# Antibody recognition of a diatom SUN domain

The target is a SUN domain-containing protein from the diatom group Bacillariophycidae, and the sequence used may be just one of its domains. The site is built mostly from loops, where aromatic side chains lie among polar and charged ones. Every structure and change in binding described here comes from computation, not experiment.

Target: MVDKGEVVLLTSLSNGTTARASSVLQKNHKLYGPKKAFDYENDTNCWNSEGSSSGKQDCYFIVEFERLVIPTEVRIQFQAGFSSEEVYVSRLGANANSYEPVDELEAEDEHEMQVFPLPVTDEAKEGSSALKLEFKEFTDFYGRVTIYQLQVWGHEISTK

Starting antibody Fv: VH: QVQLVESGGGVVQPGRSLRLSCAASGFTFSNYYMHWVRQAPGKGLEWVALIKQDGSKKYYSDSVKGRFTISRDNSKNTLYLQLKSLRPDDTAVYYCVGLGPSELLKLTFHWGQGTLVTVSS VL: DIQMTQSPSSLSASIGDRVTITCRASRHITFNLNWYQHKPGRAPKLLIYEASNLQAGVPSRFSGSGSGTDFTFTISSLQPEDFATYYCQQGNIFPLAFGGGTKVDIK

Backbone model:
């Protein structure tokens, strides 16, 4: 039975949610690691990715919920000049071993929090254990991305 | 050798229009974000406008939004600024500025010498 | 919009003095702050990029430090050719927000 709860913030360090990223600037997870994007009380904490001379490296952020949820919205706060204008969103289902596409987000290169509703397919209603964001169309010449906050909102799923 | 050369400045009356041009050479113009920056007499530097490498995005300061239009022609290596509804406080030296990549994750800034726009009756 | 607050607006110093200029951003900008020197009749010259990196060809007496919101620019031993107006500047792309400038006069 899927819990018909209200839309709530699904990403919190206190609910077991964790993150992985394609890279972290200087490999310094304490300063720039992906979990910093979930530290919503602190406006100075951020994930910073590594750049490269080509600026064409893979760049992604994976939200691992450690439970089944139904994401309905993503909110992203970039640093202007270090953003991604196209974000591919995919999900990992309850028994899936590969990510399935959800949406392609069109973002602006700005400091303010941006809000992106997500479609909820019948498959997604059965729950997702992870959400992957792949960043394309970088505004930084070297493909660096800075995210101060990454929020996923949606419904919790009751296992009872 | 890298060059950015502005032209089209002059003396105009308030409410009139001007078109500034900036001719680029010595670098790959289409790899660069292009800006206009101005300096009024006795004042500091003020950013005016920005255009993305392919022209797909344009940004303006609040002081010029709705009156100025930035554009570029990558086939001619030329940046433009159309100034409409000019006011006396638009009087400034206007600089063409290019921002692009360099080696080893460095940035390169190219500045022109500027062109003077004077708006007075 | 990011506001850059630069201080002082002017200063006078003697040759050989250490000069310090500060810049504060209204929002956290990590290390994305540049320092320029501007002399009358010339285009501005980049000295420091991304808070602390010395641009090629710039003398080592110039330095920058800071991250986040608070940034400092230092001339370790002022030379006669260093009288100019100095600007901090946020952003490499959008928006290019400049500080109000600091005029450095040689006594």
């Amino acid at each position: 039975m899927v819990d018909k709860g209200e839309v709530v913030l699904l990403t919190s360090l206190s609910n077991g949610t964790t993150a992985r990223a394609s890279s972290v600037l200087q490999k310094n997870h304490k300063l720039y690691g992906p979990k910093k994007a979930f530290d919503y009380e602190n406006d100075t904490n951020c994930w910073n990715s590594e750049g490269s001379s080509s600026g064409k490296q893979d760049c992604y952020f994976i939200v691992e919920f450690e439970r089944l949820v139904i994401p309905t919205e993503v909110r992203i706060q970039f640093q202007a000049g270090f953003s991604s204008e196209e974000v591919y969103v995919s999900r990992l289902g309850a028994n899936a071993n590969s990510y399935e596409p959800v949406d392609e987000l069109e973002a602006e290169d700005e400091h303010e929090m941006q809000v992106f509703p997500l479609p909820v397919t019948d498959e997604a209603k059965e729950g997702s254990s992870a959400l992957k964001l792949e960043f394309k169309e970088f505004t930084d010449f070297y493909g660096r991305v800075t995210i101060y906050q990454l929020q996923v909102w949606g419904h919790e799923i009751s296992t009872k | 050798q890298v060059q950015l050369v502005e032209s089209g400045g002059g003396v105009v009356q308030p409410g009139r229009s001007l078109r500034l041009s900036c001719a680029a050479s010595g670098f790959t113009f289409s790899n660069y974000y292009m800006h206009w920056v101005r300096q009024a007499p006795g004042k500091g530097l003020e950013w005016v406008a920005l255009i993305k490498q392919d022209g797909s995005k344009k940004y303006y300061s609040d002081s010029v939004k709705g009156r100025f239009t930035i554009s570029r022609d990558n086939s001619k290596n030329t940046l433009y600024l159309q100034l409409k509804s000019l006011r006396p406080d638009d009087t400034a030296v206007y600089y063409c500025v290019g921002l692009g990549p360099s080696e080893l994750l460095k940035l390169t800034f190219h500045w022109g010498q500027g062109t003077l726009v004077t708006v007075s009756s | 919009d990011i506001q850059m607050t630069q201080s002082p607006s002017s200063l006078s110093a003697s040759i050989g003095d250490r000069v310090t200029i500060t810049c504060r951003a209204s929002r956290h900008i990590t290390f994305n702050l540049n320092w320029y020197q501007h002399k009358p009749g010339r285009a501005p010259k980049l000295l420091i990029y991304e808070a602390s990196n010395l641009q090629a060809g710039v003398p080592s007496r110039f330095s920058g430090s800071g991250s986040g919101t608070d940034f400092t620019f230092t001339i370790s031993s002022l030379q006669p050719e260093d009288f100019a107006t100095y600007y901090c500047q946020q952003g490499n792309i959008f928006p290019l927000a400049f500080g109000g400038g600091t005029k450095v006069d040689i006594k």

Numbering runs sequentially along each chain. Antibody residues are marked heavy-chain or light-chain, and unmarked residues are the target's. Each trial mutates the current lead, initially the starting design.

## Light-chain Asn32 to Asp, Ile93 to Ser and Pro95 to Leu

Light-chain Asn32 hydrogen-bonds to Gln79 and rests on Phe82, light-chain Ile93 lies against Gly81, and light-chain Pro95 makes no lasting contact. With these mutations in place, the binder is predicted to fall far short of the current lead. No reliable pose emerges, so the cause is uncertain, though serine would cover Gly81 less well.

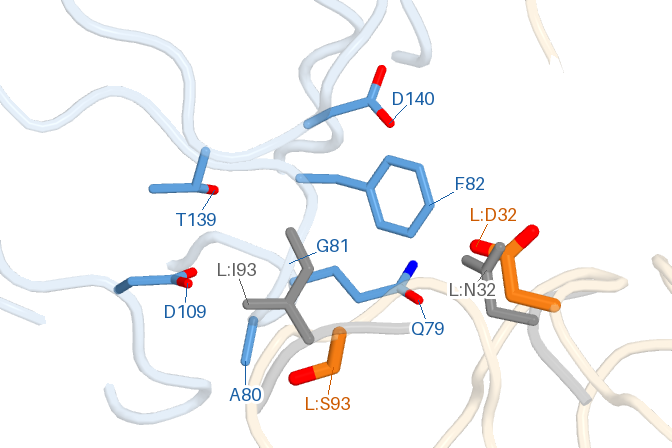
Light-chain Ile93 to Ser and Asn32 to Asp, overlaid on the earlier pose near Gln79, Gly81 and Phe82, with old side chains gray, new ones orange and target residues blue. Each close-up shows one of several predicted models, with close polar atoms joined by dashes; the text goes by what most predictions agree on, which may be fewer bonds.

## Heavy-chain Pro101 to Leu and light-chain Thr30 to Phe

Heavy-chain Pro101 sits against Phe141 and Tyr142, while light-chain Thr30 hydrogen-bonds to Gln79. In silico, the pair looks like a major downgrade. The complex cannot be modelled with confidence. Leucine remains nonpolar, but phenylalanine replaces a hydroxyl with a bulky ring, the more obvious liability.

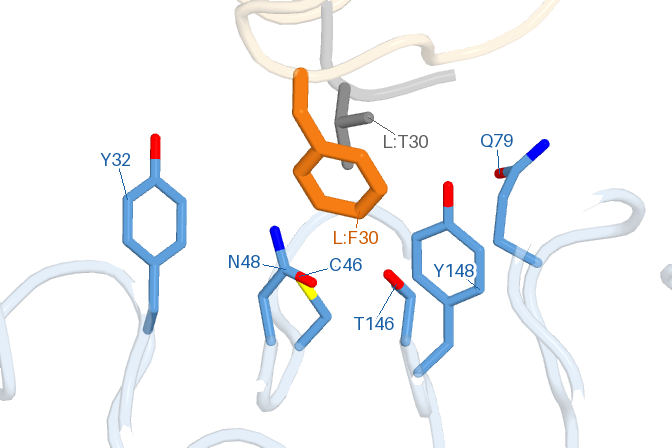
Light-chain Thr30 to Phe near Asn48, Gln79 and Tyr148.

## Light-chain Phe31 to Gln and Asn32 to Asp

Light-chain Phe31 leans on Leu25, and light-chain Asn32 meets Gln79 and Phe82. For these mutations, predicted binding is much lower. The pose is unresolved, but glutamine is plausibly a poorer partner for leucine than an aromatic ring is.

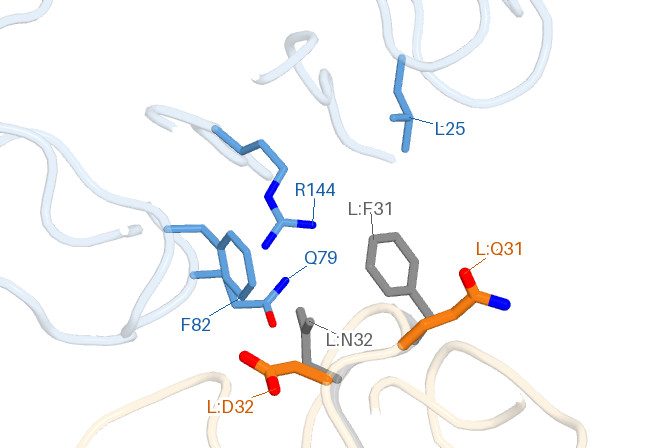
Light-chain Phe31 to Gln and Asn32 to Asp, overlaid on the earlier pose near Leu25, Gln79 and Phe82.

## Light-chain Thr30 to Phe, Asn92 to Ser and Phe94 to Gln

Light-chain Thr30 bonds to Gln79, light-chain Asn92 grazes Phe82, and light-chain Phe94 brushes Ala80, Gly81 and Asp109. So mutated, the binder badly underperforms the current lead in the model. No dependable pose appears. Suspicion returns to light-chain Thr30, the only one of the three that had a firm contact.

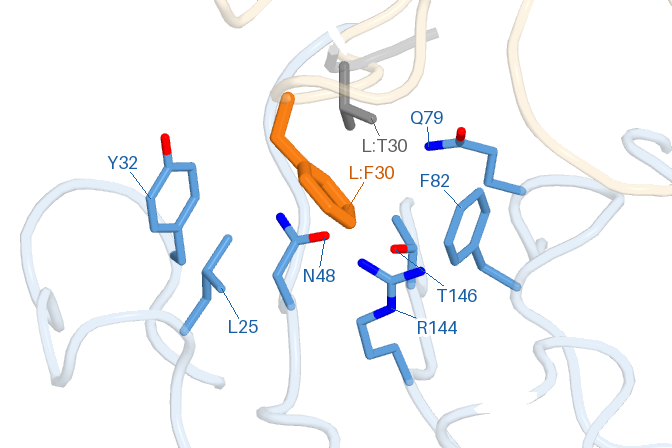
Light-chain Thr30 to Phe near Leu25, Asn48 and Gln79.

## Heavy-chain Tyr33 to Gln, light-chain Ile29 to Leu and Ile93 to Glu

Heavy-chain Tyr33 presses on Phe141 and hydrogen-bonds to the Thr139 backbone. Light-chain Ile29 skims Gln79 and Tyr148, and light-chain Ile93 covers Gly81. Computationally, this is a steep downgrade. The geometry is uncertain, but replacing nonpolar packing surfaces with polar ones may be costly, especially with glutamate near acidic Asp109.

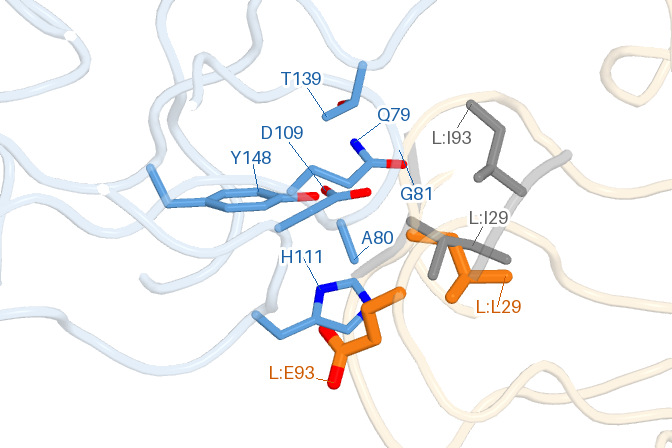
Light-chain Ile93 to Glu and Ile29 to Leu, overlaid on the earlier pose near Gln79, Gly81 and Asp109.

## Heavy-chain Gly100 to Thr and Lys106 to Tyr

Heavy-chain Gly100 just reaches Phe141, and the backbone of heavy-chain Lys106 hydrogen-bonds to Tyr142. Computed binding drops sharply, and no convincing pose remains. The old contacts explain little, although threonine could restrict a loop conformation that glycine allows.

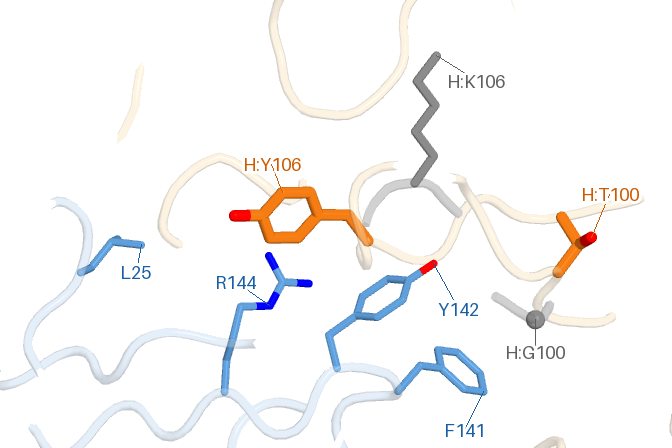
Heavy-chain Lys106 to Tyr and Gly100 to Thr, overlaid on the earlier pose near Phe141 and Tyr142.

## Heavy-chain Tyr33 to Phe, Leu99 to Ile and light-chain His28 to Arg

Heavy-chain Tyr33 and Leu99 flank Phe141, the tyrosine also bonding to Thr139. Light-chain His28 nestles against Thr44 and Tyr148, hydrogen-bonding to the latter through side chain and backbone. The variant is predicted to trail the current lead by far and has no trustworthy pose. The heavy-chain changes are conservative, whereas a long arginine probably cannot reproduce histidine's compact fit.

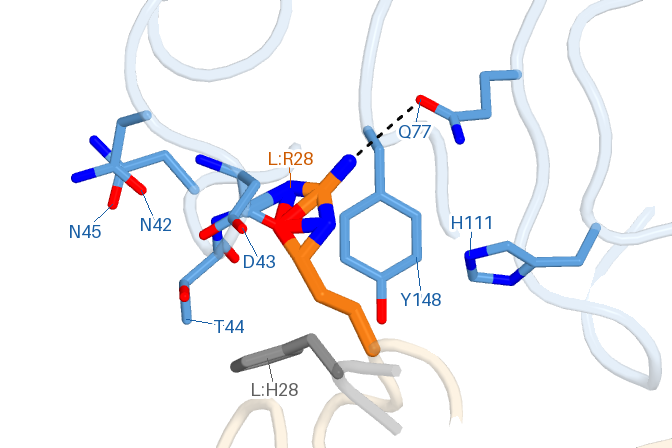
Light-chain His28 to Arg near Asp43, Thr44 and Tyr148.

## Light-chain Thr30 to Phe, Ile93 to Ser and Phe94 to Gln

Light-chain Thr30 engages Gln79, light-chain Ile93 covers Gly81, and light-chain Phe94 lightly meets the site's edge. In silico, this is a large step down, with no settled pose. Phenylalanine at light-chain position 30 again accompanies a loss, though it is never tested alone.

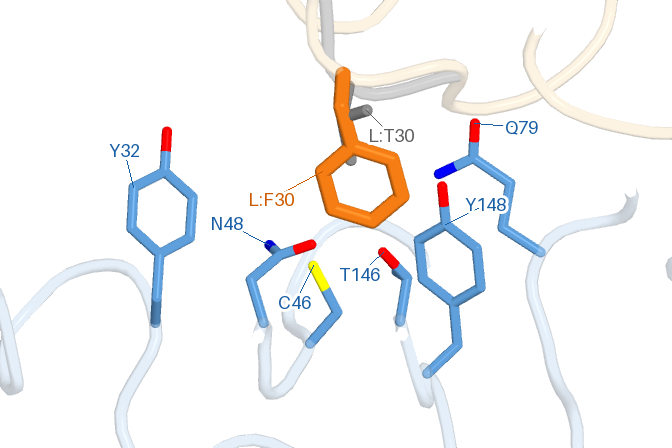
Light-chain Thr30 to Phe, overlaid on the earlier pose near Asn48, Gln79 and Tyr148.

## Heavy-chain Tyr33 to Arg, Lys57 to Asn and light-chain Phe94 to Leu

Heavy-chain Tyr33 contacts Thr139 and Phe141, heavy-chain Lys57 forms salt bridges with Glu85 and Glu108, and light-chain Phe94 grazes Asp109. Predicted binding is far lower. No pose can be trusted, but neutral asparagine cannot make those salt bridges, and losing the tyrosine ring may add to the cost.

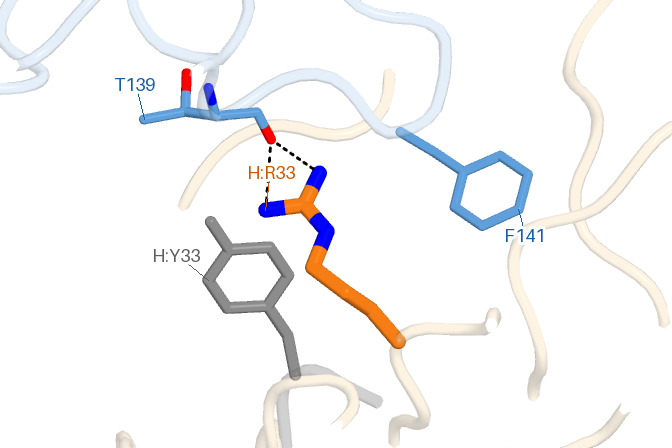
Heavy-chain Tyr33 to Arg beside Thr139 and Phe141.

## Light-chain Ile29 to Leu and Glu50 to Gln

Light-chain Ile29 skims Gln79 and Tyr148, while light-chain Glu50 pairs with Arg144. With both mutated, the modelled binder falls far behind the current lead and lacks a reliable pose. Glutamine keeps glutamate's size without its charge, so the lost salt bridge is a plausible cause, though leucine may also shift its loop.

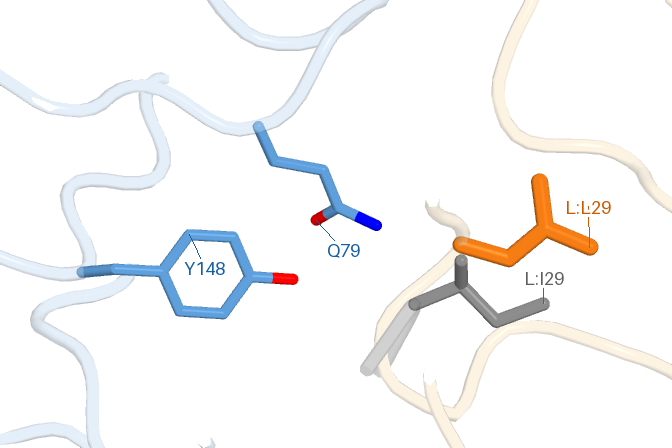
Light-chain Ile29 to Leu beside Gln79 and Tyr148.

## Light-chain Asn32 to Arg and Phe94 to Tyr

Light-chain Asn32 fits against Gln79 and Phe82, and light-chain Phe94 makes only glancing contacts. The calculation shows a severe downgrade, with the pose undetermined. Arginine may be too long for this space, and it brings positive charge toward Arg144.

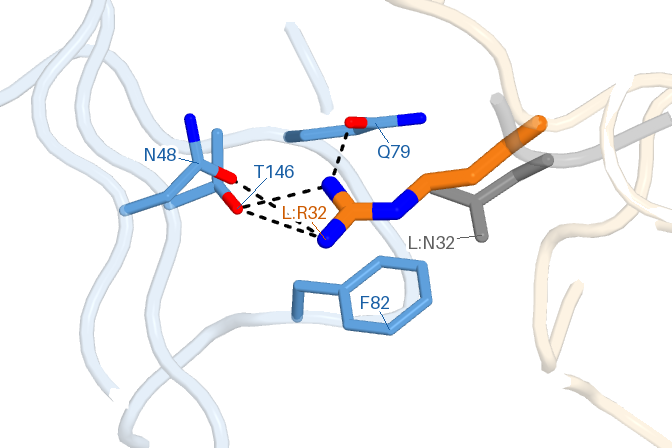
Light-chain Asn32 to Arg near Asn48, Gln79 and Phe82.

## Heavy-chain Asn31 to Trp and Gln53 to Phe

Both original residues lie at the fringe of Phe141. Expected binding is much weaker, and no credible pose forms. Such faint contacts do not explain the loss, although the large rings might crowd this patch.

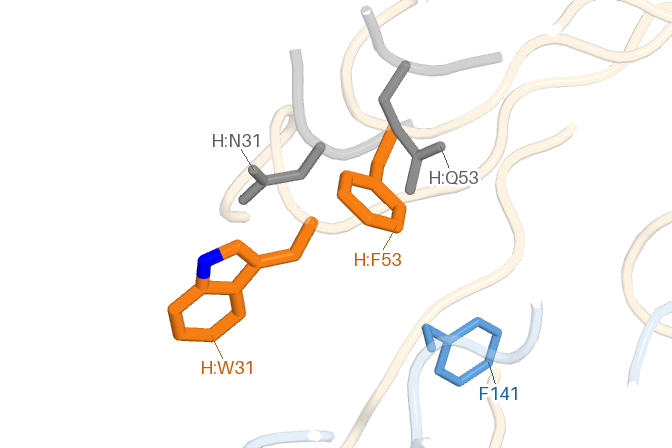
Heavy-chain Asn31 to Trp and Gln53 to Phe around Phe141.

## Heavy-chain Lys52 to Arg, Gln53 to Tyr and light-chain Phe94 to Gly

Heavy-chain Lys52 forms a salt bridge with Glu85, heavy-chain Gln53 brushes Phe141, and light-chain Phe94 brushes Asp109. The variant is predicted to underperform the current lead heavily, with no dependable pose. Arginine preserves the charge, so altered shape or glycine's flexibility may be responsible.

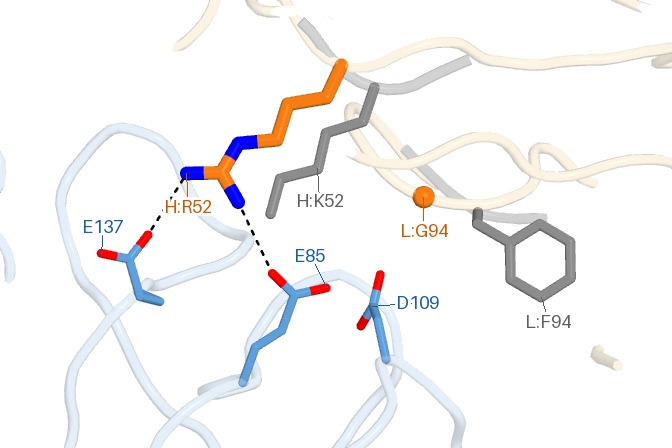
Heavy-chain Lys52 to Arg and light-chain Phe94 to Gly near Glu85 and Asp109.

## Light-chain Phe31 to Tyr, Asn32 to Asp and Pro95 to Leu

Light-chain Phe31 rests on Leu25, light-chain Asn32 meets Gln79 and Phe82, and light-chain Pro95 has no stable partner. In silico, this looks like an upgrade, and it becomes the current lead.

The tyrosine spans Leu25 and Phe82. The aspartate keeps Phe82 but loses the Gln79 hydrogen bond, and the leucine makes no lasting contact. Gln79 now bonds to the light-chain Ile29 backbone and packs against light-chain Thr30, while light-chain Asn92 bonds to the Gly81 backbone. Heavy-chain Tyr33 loses its Thr139 bond, and light-chain Arg27 its salt bridge with Glu112.

The light-chain loops appear to seat more closely. Since the aspartate and leucine also occur in the first trial, their effect seems to depend on context, perhaps on the new tyrosine or on retaining light-chain Ile93.

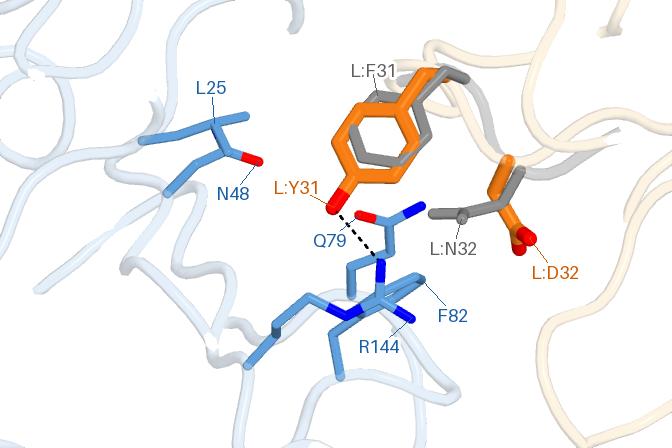
Light-chain Phe31 to Tyr and Asn32 to Asp near Leu25, Gln79, Phe82 and Arg144.

## Heavy-chain Asn31 to Ser, Gly100 to Arg and Pro101 to Arg

Heavy-chain Asn31 and Gly100 graze Phe141, and heavy-chain Pro101 packs against Phe141 and Tyr142. Predicted binding is far below the current lead's.

The serine loses touch, heavy-chain Arg100 only grazes Phe141, and heavy-chain Arg101 keeps Phe141 but not Tyr142. The heavy-chain Leu104 backbone gains a bond to Tyr142, yet heavy-chain Tyr33 leaves Phe141 and light-chain His28 loses a bond to the Thr44 backbone. Long, charged side chains probably disturb packing around the aromatic pair.

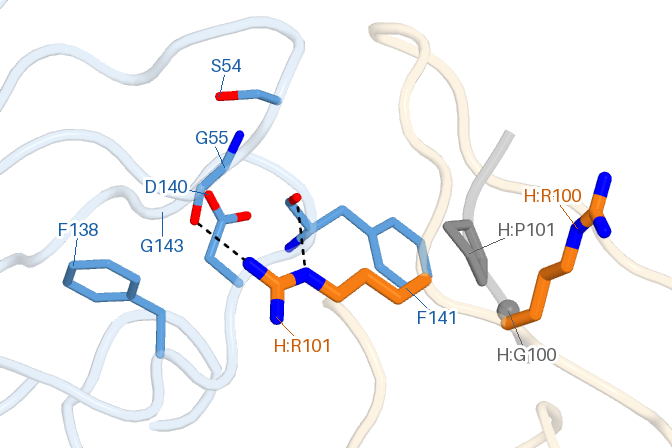
Heavy-chain Pro101 to Arg and Gly100 to Arg near Asp140 and Phe141, with the old binder overlaid on the new pose.

## Light-chain His28 to Thr and Thr30 to Ile

Light-chain His28 packs against and hydrogen-bonds to Thr44 and Tyr148, and light-chain Thr30 does likewise with Gln79. With these mutations, the binder is expected to fall far short of the current lead, and its pose is unresolved. Removing the imidazole ring and the Gln79-facing hydroxyl likely weakens this polar network.

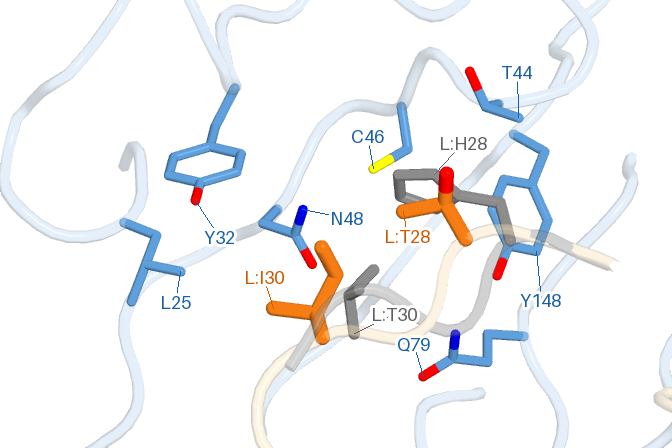
Light-chain His28 to Thr and Thr30 to Ile near Thr44, Gln79 and Tyr148.

## Heavy-chain Pro101 to Leu and light-chain Phe94 to Gln

Heavy-chain Pro101 lies against Phe141 and Tyr142, while light-chain Phe94 brushes Ala80, Gly81 and Asp109. Computationally, the pair is an upgrade and becomes the current lead.

The leucine keeps both aromatic contacts, and the glutamine hydrogen-bonds to Asp109. A backbone bond to Tyr142 passes from heavy-chain Lys106 to Leu107, and heavy-chain Leu105 stops packing on that ring. An amide plausibly suits Asp109 better than a phenyl group, though neither mutation is isolated. Both appeared earlier alongside light-chain Thr30 to Phe, which strengthens the case against that substitution.

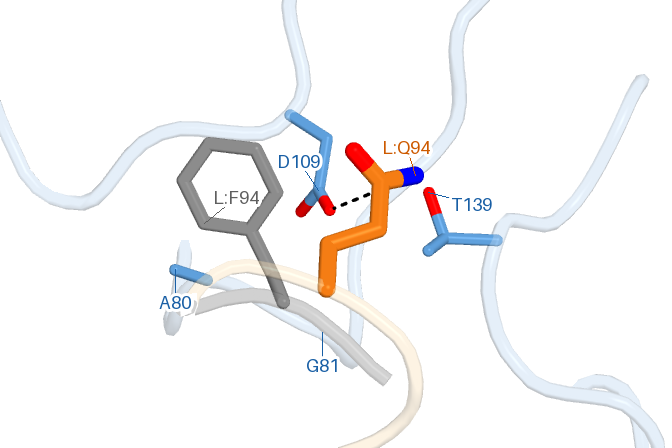
Light-chain Phe94 to Gln near Ala80, Gly81 and Asp109.

## The resulting design

The best design carries heavy-chain Pro101 to Leu and light-chain Phe31 to Tyr, Asn32 to Asp, Pro95 to Leu and Phe94 to Gln. It is predicted to bind far better than the starting design, with a confidently modelled interface.

Final sequence: VH: QVQLVESGGGVVQPGRSLRLSCAASGFTFSNYYMHWVRQAPGKGLEWVALIKQDGSKKYYSDSVKGRFTISRDNSKNTLYLQLKSLRPDDTAVYYCVGLGLSELLKLTFHWGQGTLVTVSS VL: DIQMTQSPSSLSASIGDRVTITCRASRHITYDLNWYQHKPGRAPKLLIYEASNLQAGVPSRFSGSGSGTDFTFTISSLQPEDFATYYCQQGNIQLLAFGGGTKVDIK

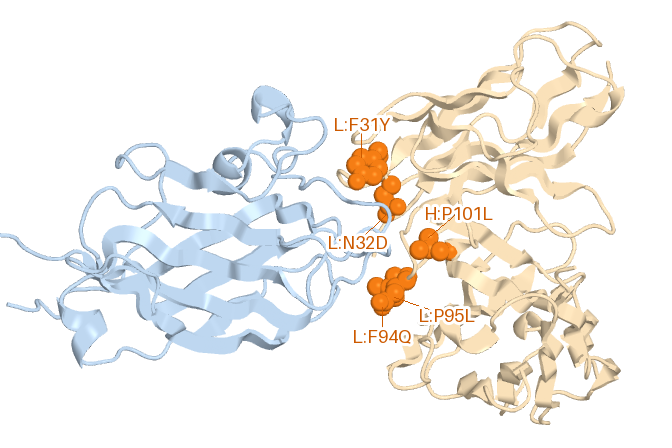
The final complex, with the target pale blue, the binder pale orange and mutated side chains as orange spheres.

## What the target asks of a binder

Around Phe141 and Tyr142, the predictions favor nonpolar packing from heavy-chain Tyr33, Leu101 and Leu107, supported by backbone hydrogen bonds to Tyr142. Charged residues are best met by their opposites: heavy-chain Lys52 at Glu85, heavy-chain Lys57 at Glu85 and Glu108, and light-chain Glu50 at Arg144.

Elsewhere they favor compact hydrogen-bonding groups: light-chain His28 at Thr44 and Tyr148, light-chain Thr30 at Gln79, light-chain Asn92 at Gly81 and Asp140, and light-chain Gln94 at Asp109. In the final model, light-chain Tyr31 covers Leu25 and Phe82 and bonds to Arg144, light-chain Asp32 fits against Phe82, and light-chain Ile93 packs on Asp140 and Phe141.

The predictions disfavor hydrophobic replacements at light-chain position 30, polar ones at light-chain position 93, arginines or extra bulky rings around Phe141, and neutralized salt bridges. Because every trial combines mutations, each positional preference remains an inference.